# Fitting a helical minibinder to ThiS

An exposed patch of greasy side chains, threaded with backbone groups that need hydrogen bonds, poses an awkward chemical problem. A binder has to cover the nonpolar surface without stranding polar atoms away from water. The site on the archaeal thiamine biosynthesis protein ThiS was such a patch, and the binder set against it was a helical miniprotein of 93 residues. All structures and binding outcomes here were computed, with no experimental measurements behind them.

Target sequence: MQINVFFDREKKEKTIEVGENSLIRDLLAKMGINPVTVIVSRNDTIIMEDDEINDKDKIKLISVISGG

Starting binder: SKEKMYMEIAAKLFFNIKVENKDGKVTKEDFDKYLDRIKDVLSDDELKIISSYLEILRNKRGGPLSKEEEEYIKKGKSEELLKLYANEILNSQ

In silico complex, binder last:
């Protein structure tokens, strides 16, 4: 399953391959992103790390670290 | 639940502020820039709820890092510290 991920700080989009029945935490782990550093939205609604990813979801990562 | 989600967001924001600031102190001014980053995906009412949770945390944990907080940070145990902060909100309601 391929998922489009938009990085809000960088204004960039990437396509990430994940397995069926993957959770948001699984997506973050594959990208090497610590969950404590981001807020995740799906289809413009905030979701949690234990939520399931659906095909065609629009995933956005909002960085909440203070760097910069 | 939505309330659990708001507590976890507040805990996450508070954690990042604590880790970034020297000796772990947290001020009200620290909240504004972080809330600004998520304001487009939350309503004004939801932001008020999260702000109230951040104030609860600042009142209870806004001072210098406790030994417990220092240990969690030093050992990279961020999830345990997030749970500590979420429980602080839960227990104050």
């Amino acid at each position: 399953m391929q998922i489009n991920v938009f990085f809000d700080r960088e204004k960039k989009e990437k396509t990430i391959e994940v397995g069926e029945n993957s959770l948001i935490r699984d997506l973050l782990a594959k990208m090497g992103i610590n969950p404590v550093t981001v807020i995740v939205s799906r289809n413009d609604t905030i979701i949690m790390e234990d939520d399931e990813i659906n095909d065609k979801d629009k995933i956005k990562l909002i960085s909440v670290i203070s760097g910069g | 639940s939505k309330e659990k989600m708001y507590m976890e967001i507040a805990a996450k924001l508070f954690f990042n502020i604590k880790v970034e600031n020297k000796d772990g102190k947290v001020t009200k001014e620290d909240f504004d820039k972080y809330l600004d980053r998520i304001k487009d995906v939350l309503s004004d009412d939801e932001l008020k709820i999260i702000s109230s949770y951040l104030e609860i945390l600042r009142n209870k944990r806004g001072g210098p890092l406790s030994k417990e907080e220092e240990e969690y940070i030093k050992k990279g145990k961020s999830e345990e510290l997030l749970k500590l902060y979420a429980n602080e909100i839960l227990n104050s309601q």

The target offered Val36 on a short helix, Ile39 and Ile62 on strands, and Ile46, Met48 and Val64 in loops, with polar residues such as Asn34, Glu49 and Ser66 nearby. The binder faced them with helices 1, 2 and 5. Each step made swaps in the current lead, the best design up to that point, and was judged against it.

## Step 1: V41L and S78D

Binder Val41, on helix 2, rested against target Ile46 and Ile62, while Ser78, on helix 5, met target Val36. The double variant's predicted affinity was higher than that of the start, and it became the current lead.

Leu41 additionally reached target Ser41 and Asp44, and Asp78 added a hydrogen bond to target Asn34. Wider coverage and the new polar link could both have helped, but this step did not separate them.

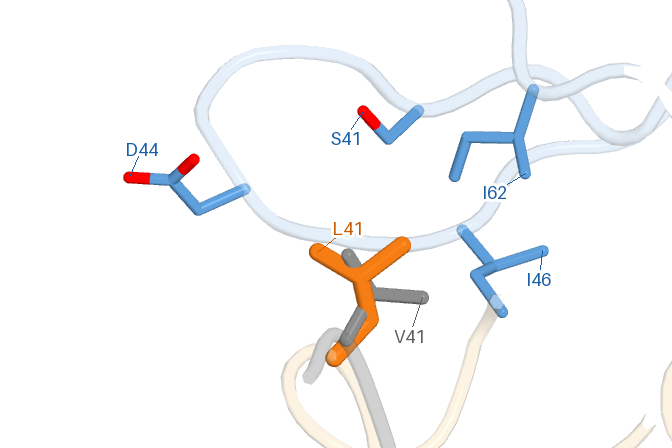
V41L beside target Ser41, Asp44, Ile46 and Ile62, with the old side chain gray, the new one orange and target residues blue. The close-ups each come from a single predicted structure, whose polar contacts are dashed; a bond that most other predictions lack is treated as absent in the text.

## Step 2: R37L

Binder Arg37, on helix 2, hydrogen-bonded to the target backbone at Ser63 and Ile65. With R37L, the modelled association seemed to improve, and the swap was carried forward.

Leu37 gave up those bonds and lay against target Val64. Covering a valine was probably worth more than bonds that required a flexible, charged side chain to shed water and hold still.

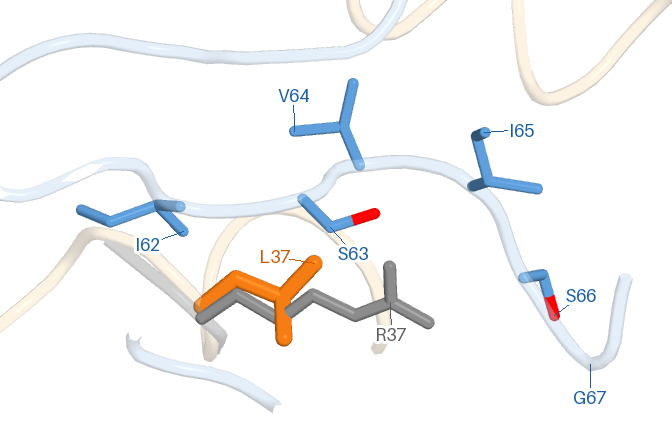
R37L alongside the target stretch from Ile62 to Gly67.

## Step 3: Y34K

Binder Tyr34, also on helix 2, now only grazed target Val64 and Ser66. For Y34K, the model expected binding to rise, so Lys34 joined the current lead.

The lysine hydrogen-bonded to the backbone of target Val64. Binder Glu20 gained a bond to the backbone of target Ser66, and binder Ile9 and Lys12 reached target Ile39. The benefit may have come partly from this wider settling.

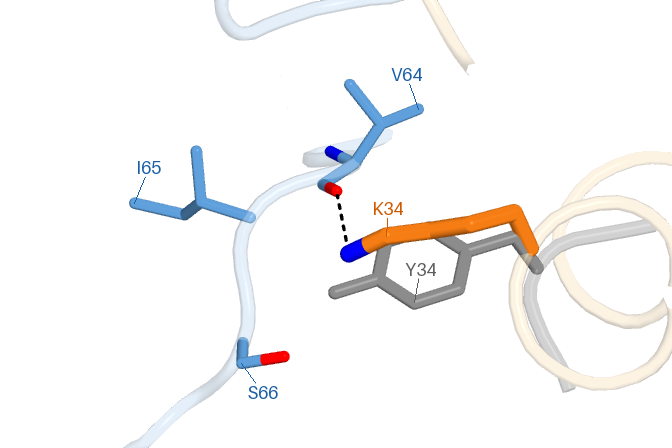
Y34K near target Val64, Ile65 and Ser66.

## Step 4: E8L and K34L

Binder Glu8, on helix 1, leaned on target Met48, and Lys34 bonded to the target's Val64 backbone. With both changed to leucine, the predicted hold was neither tighter nor looser, and the current lead stayed.

Leu8 still met Met48, while Leu34 traded the hydrogen bond for contact with target Val64 and Ser66. Added packing may have offset lost polar bonding.

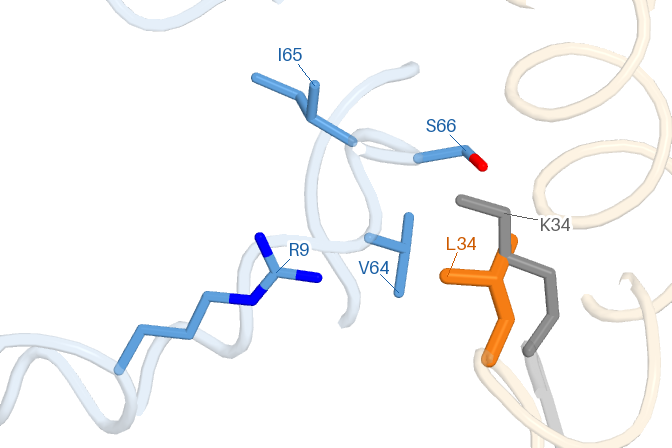
K34L with target Arg9, Val64, Ile65 and Ser66.

## Step 5: K34R

This swap kept the positive charge of binder Lys34, the partner of the target's Val64 backbone. The variant's computed affinity was lower than the current lead's, and it was set aside.

Arg34 made the same bond, but binder Ile9 and Lys12 lost target Ile39. Perhaps the broader arginine head shifted how the helices sat; matching a charge does not ensure matching a shape.

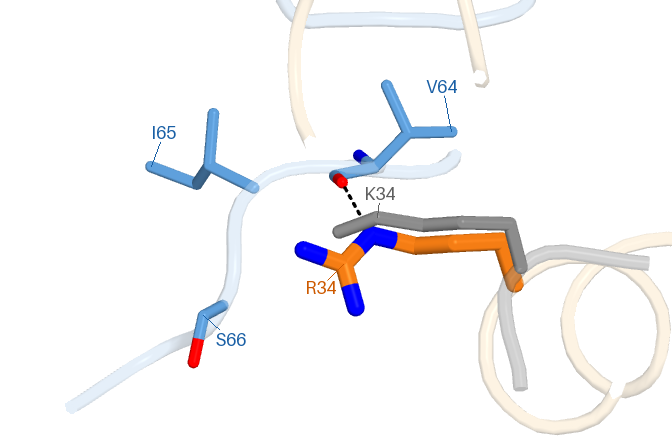
K34R beside target Val64, Ile65 and Ser66.

## Step 6: L41P

In the current lead, binder Leu41 touched target Asp44 and Ile46. With L41P, the predicted association deteriorated, so leucine remained.

Pro41 contacted target Ile46 and Ile62, while binder Ile38 lost Ile62. Proline has a short reach and lacks the backbone NH that helices use for hydrogen bonding, so it may have distorted the end of helix 2.

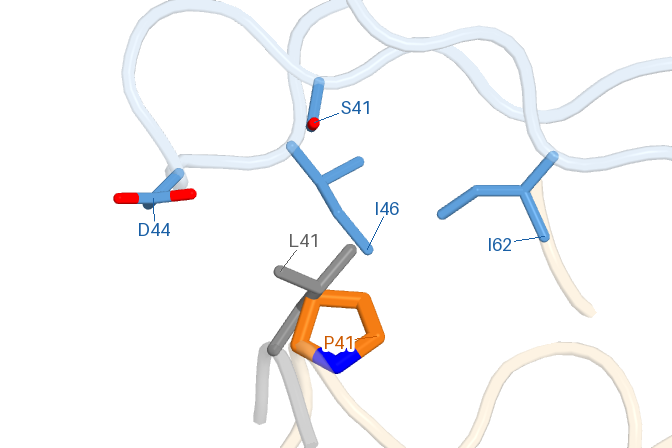
L41P among target Ser41, Asp44, Ile46 and Ile62.

## Step 7: L13E and D78N

Binder Leu13, on helix 1, covered target Val64, and Asp78 bonded to target Asn34 while touching Val36. The model expected binding to fall sharply, and neither swap was kept.

Glu13 only brushed target Ile39, and binder Leu37 also came off Val64. Asn78 kept Val36 but lost the bond. A charge among nonpolar residues and a broken polar link were both plausible costs, in unknown shares.

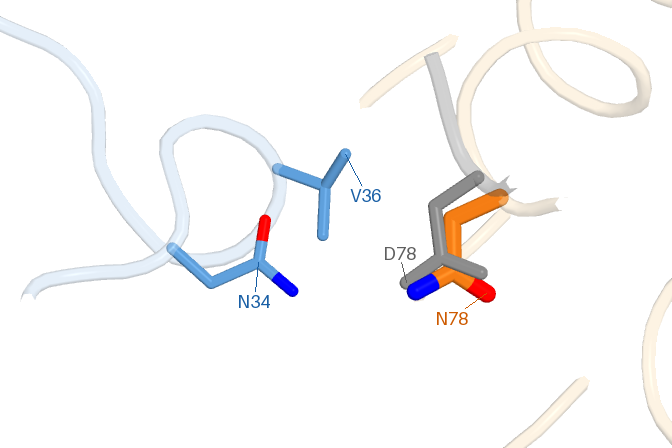
D78N next to target Asn34 and Val36.

## Step 8: N16Y and L82Q

Both positions engaged target Val36: binder Asn16, on helix 1, bonded to its backbone, and Leu82, on helix 5, sat against it. The computed effect of the pair was a looser hold, and the current lead stood.

Both new residues bonded to Val36's backbone, and Tyr16 spread over target Val36, Thr37, Val64 and Ile65. However, binder Lys12 lost its salt bridge to target Glu49 and, along with Ile9, its contact with target Ile39. Local gains apparently came at the expense of the surrounding fit.

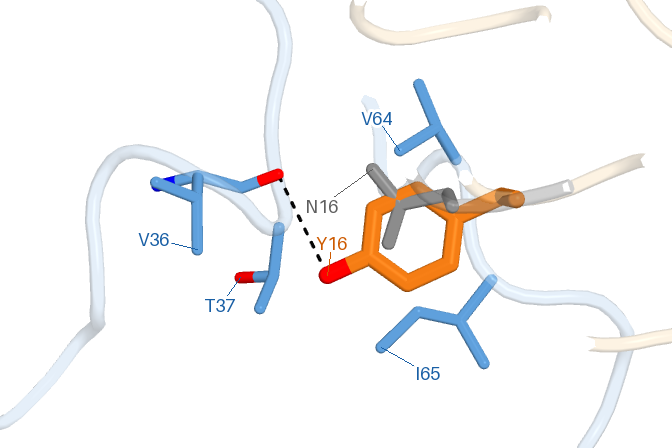
N16Y with target Val36, Thr37, Val64 and Ile65.

## Step 9: E8D

Binder Glu8, lying against target Met48, was shortened by a carbon. Predicted affinity seemed about the same as the current lead's, which was retained.

Asp8 still touched Met48, and no other contacts changed, suggesting that exact length mattered little here.

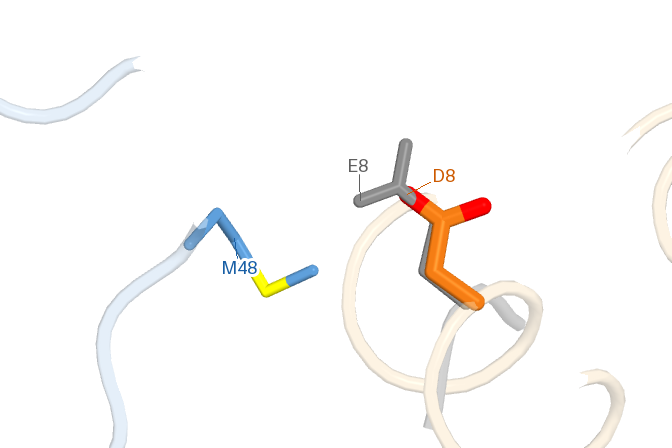
E8D beside target Met48.

## Step 10: M5L and K12L

On helix 1, binder Met5 touched target Ile46 and Met48. Binder Lys12 bonded to the target backbone at Pro35 and Val38, contacted Val36 and Ile39, and paired with Glu49. With both swaps, the modelled association seemed to hold, and the current lead was unchanged.

Leu5 kept only Met48, and Leu12 kept Val36 and Ile39 without the polar links. Binder Asp78 also lost its bond to target Asn34. Lysine's bonds may have roughly repaid the cost of burying its charge, a cost that leucine avoids.

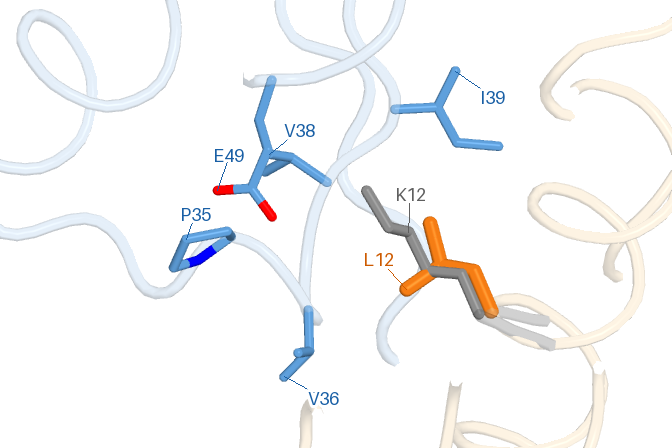
K12L among target Pro35, Val36, Val38, Ile39 and Glu49.

## Step 11: K34I and L37W

Binder Lys34 and Leu37 both met target Val64, by a backbone hydrogen bond and nonpolar contact respectively. For this pair, the model expected binding to fall steeply, and it was dropped.

Ile34 touched Val64 without the bond, and Trp37 extended across target Arg9, Val64, Ile65 and Ser66. Meanwhile, helix 1 lost contacts with target Ile39 and Ile46. The bulky indole may have propped the binder away, although its effect was not isolated.

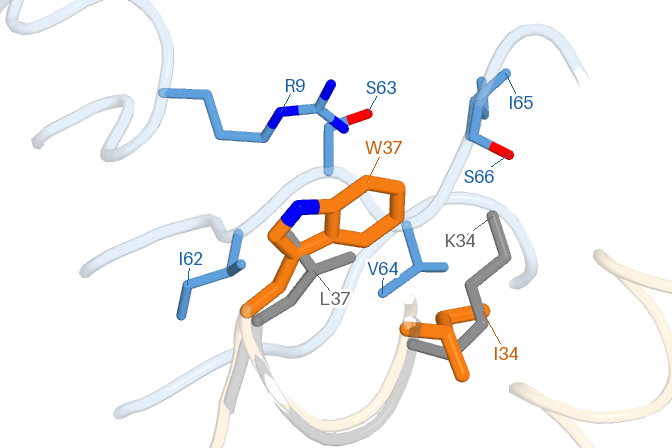
L37W and K34I with target Arg9 and Ile62 through Ser66.

## Step 12: E79Y

Binder Glu79, on helix 5, made only glancing contact with target Pro35 and Val36. Changing it to tyrosine gave a much looser predicted hold, so glutamate stayed.

Tyr79 lay against target Pro35, Val36 and Glu49 and hydrogen-bonded to Glu49. These contacts looked favorable and did not explain the result.

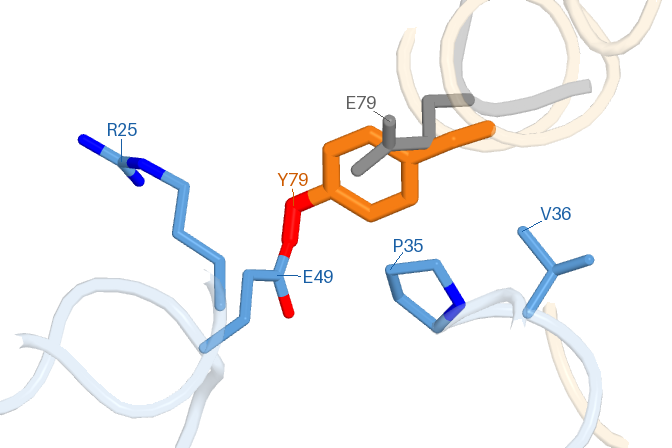
E79Y near target Arg25, Pro35, Val36 and Glu49.

## Step 13: D78S

Binder Asp78, bonded to target Asn34 and touching Val36, was returned to serine. The variant's computed affinity was far lower than the current lead's, and aspartate was kept.

Ser78 retained Val36 but lost Asn34, and binder Glu20 lost part of its grip on target Ser66. This lone swap supported a role for Asp78 in steps 1 and 7. The Asn34 bond was probably only part of the reason, since it also vanished in step 10 without a net penalty.

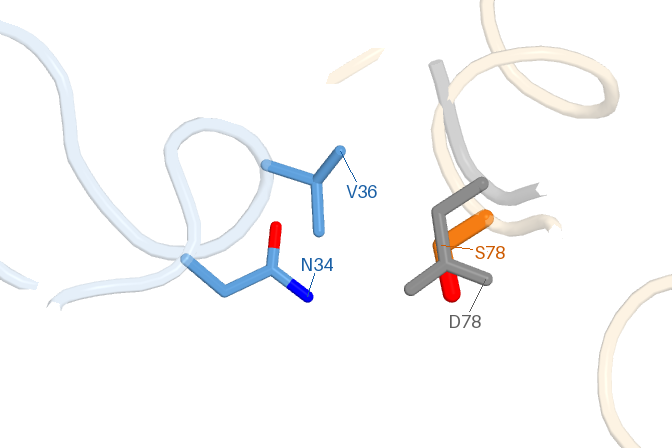
D78S beside target Asn34 and Val36.

## Step 14: E8V and I38Y

Binder Glu8 contacted target Met48, while Ile38, on helix 2, spanned target Ile39 and Ile62. With these swaps, the predicted association deteriorated greatly, and both were discarded.

Val8 scarcely reached Met48. Tyr38 kept Ile39 but lost Ile62, and binder Leu37 left target Val64. A long aromatic side chain may have fitted poorly against the strands, though this step alone could not assign blame.

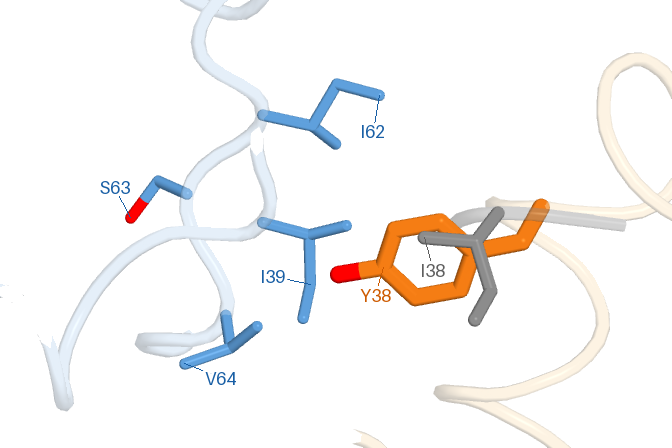
I38Y with target Ile39, Ile62, Ser63 and Val64.

## Step 15: N16Y

Binder Asn16, bonded to the backbone of target Val36, became tyrosine again, this time with Leu82 intact. The model expected binding to fall a long way, and asparagine remained.

Tyr16 touched target Thr37, Val64 and Ile65 but made no bond to Val36. Helix 1 again lost target Ile39, and binder Asp78 lost target Asn34. The ring was probably too large in both settings, with Gln82 perhaps softening the damage in step 8.

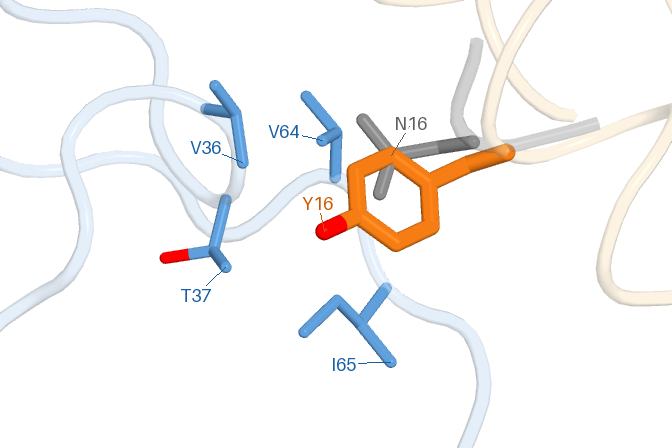
N16Y near target Val36, Thr37, Val64 and Ile65.

## Step 16: E8Q

Binder Glu8, next to target Met48, was replaced with its neutral amide. The modelled hold became looser, and the swap was not adopted.

Gln8 kept the Met48 contact and the rest of the interface was unchanged, leaving no evident explanation.

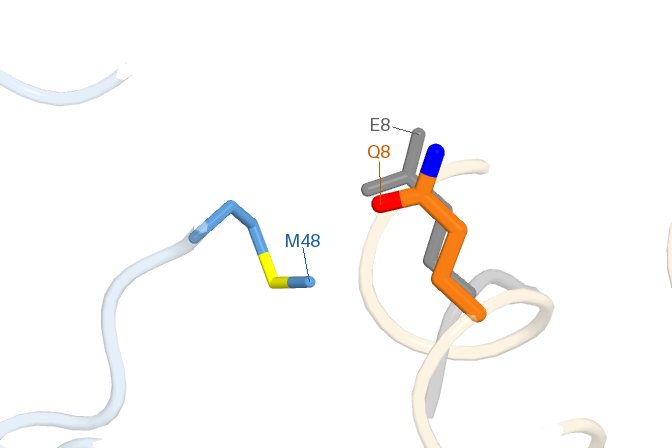
E8Q next to target Met48.

## Step 17: F15L and I38L

Binder Phe15, on helix 1, covered target Val36, and Ile38 sat on target Ile39 and Ile62. The double variant's predicted affinity was lower, so the current lead stayed.

Leu38 preserved both partners, whereas Leu15 hardly reached Val36. Reduced cover of that valine was the more visible cause, but altered branching at position 38 could also have contributed.

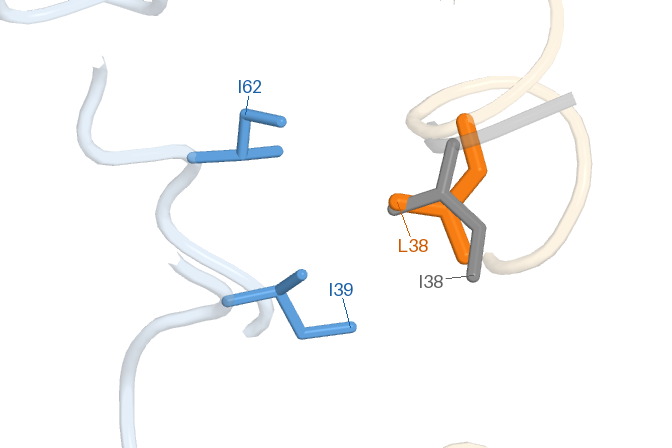
I38L against target Ile39 and Ile62.

## Step 18: F15I

Here binder Phe15, against target Val36, was changed alone. With F15I, the computed association seemed to deteriorate, and phenylalanine was retained.

Ile15 only skimmed Val36, and binder Leu82 lost it too. Together with step 17, this suggested that the ring supplied reach that smaller nonpolar residues lacked.

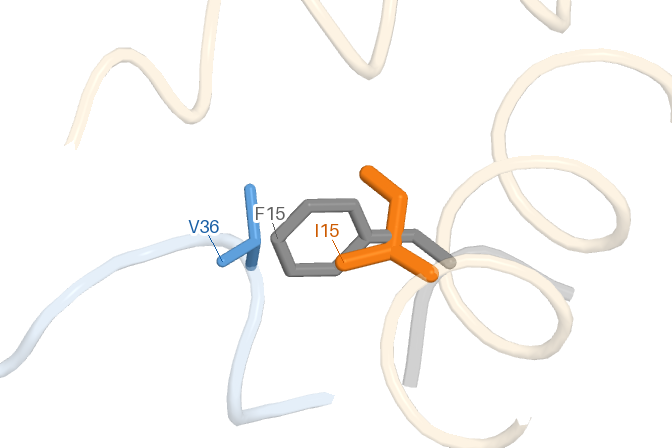
F15I beside target Val36.

## Step 19: E8V

Binder Glu8, the neighbor of target Met48, became valine without an accompanying swap. The model expected binding to hold about level, and the current lead stood.

Val8 made little contact with Met48, so that contact appeared dispensable. This pointed to I38Y as the likely culprit in step 14, and argued against loss of charge as the explanation for step 16.

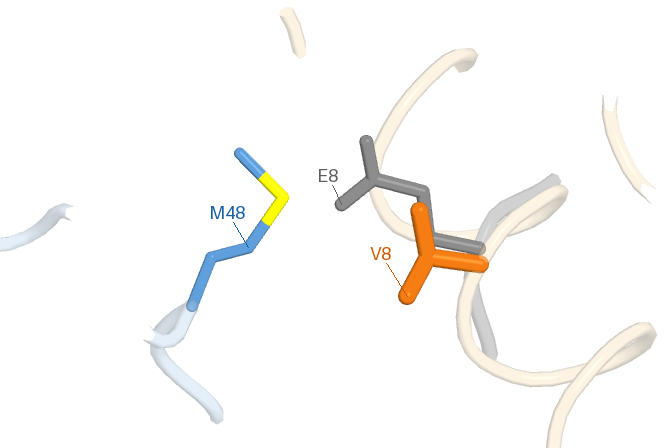
E8V near target Met48.

## The resulting design

The best design overall was the one from step 3, carrying Y34K, R37L, V41L and S78D. It was predicted to bind far better than the start, and its interface was modelled with confidence.

Final binder: SKEKMYMEIAAKLFFNIKVENKDGKVTKEDFDKKLDLIKDLLSDDELKIISSYLEILRNKRGGPLSKEEEEYIKKGKDEELLKLYANEILNSQ

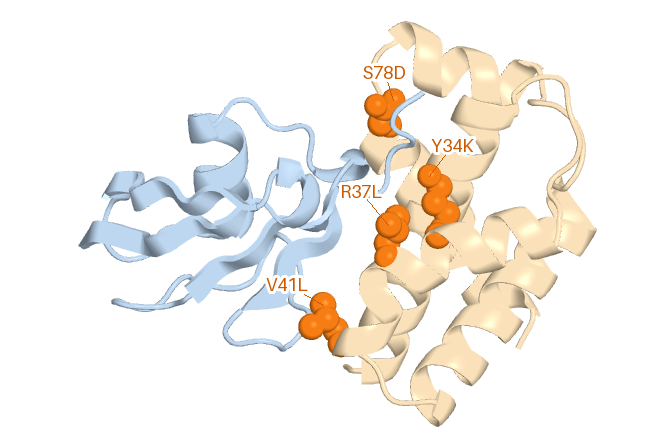
The whole final complex, with the target pale blue, the binder pale orange and side chains that differ from the start as orange spheres.

## What this target wants from a binder

The predictions favored close-fitting nonpolar cover. Binder Leu13 and Leu37 covered target Val64; binder Ile9 and Ile38 met target Ile39; and binder Met5, Ile9, Leu41 and Leu42 gathered around target Ile46. Over target Val36, binder Leu82 was joined by Phe15, whose ring fared better than smaller replacements.

Around that core, the predictions favored aspartate at binder position 78, facing target Asn34, and a compact asparagine at 16, bonded to the target backbone. Lysine at 34 outranked tyrosine and arginine, although leucine was tolerated there, and at 12, in paired swaps. Position 8 accepted several side chains, with glutamine the unexplained exception.

The changes to avoid, on these predictions, were tyrosine at binder positions 16, 79 and probably 38, and proline at 41. Tryptophan at 37 and a negative charge at 13 were also suspect, though each was seen only in a pair. Extra contacts alone were a poor guide: the favored side chains filled their own space while letting the rest of the binder stay seated.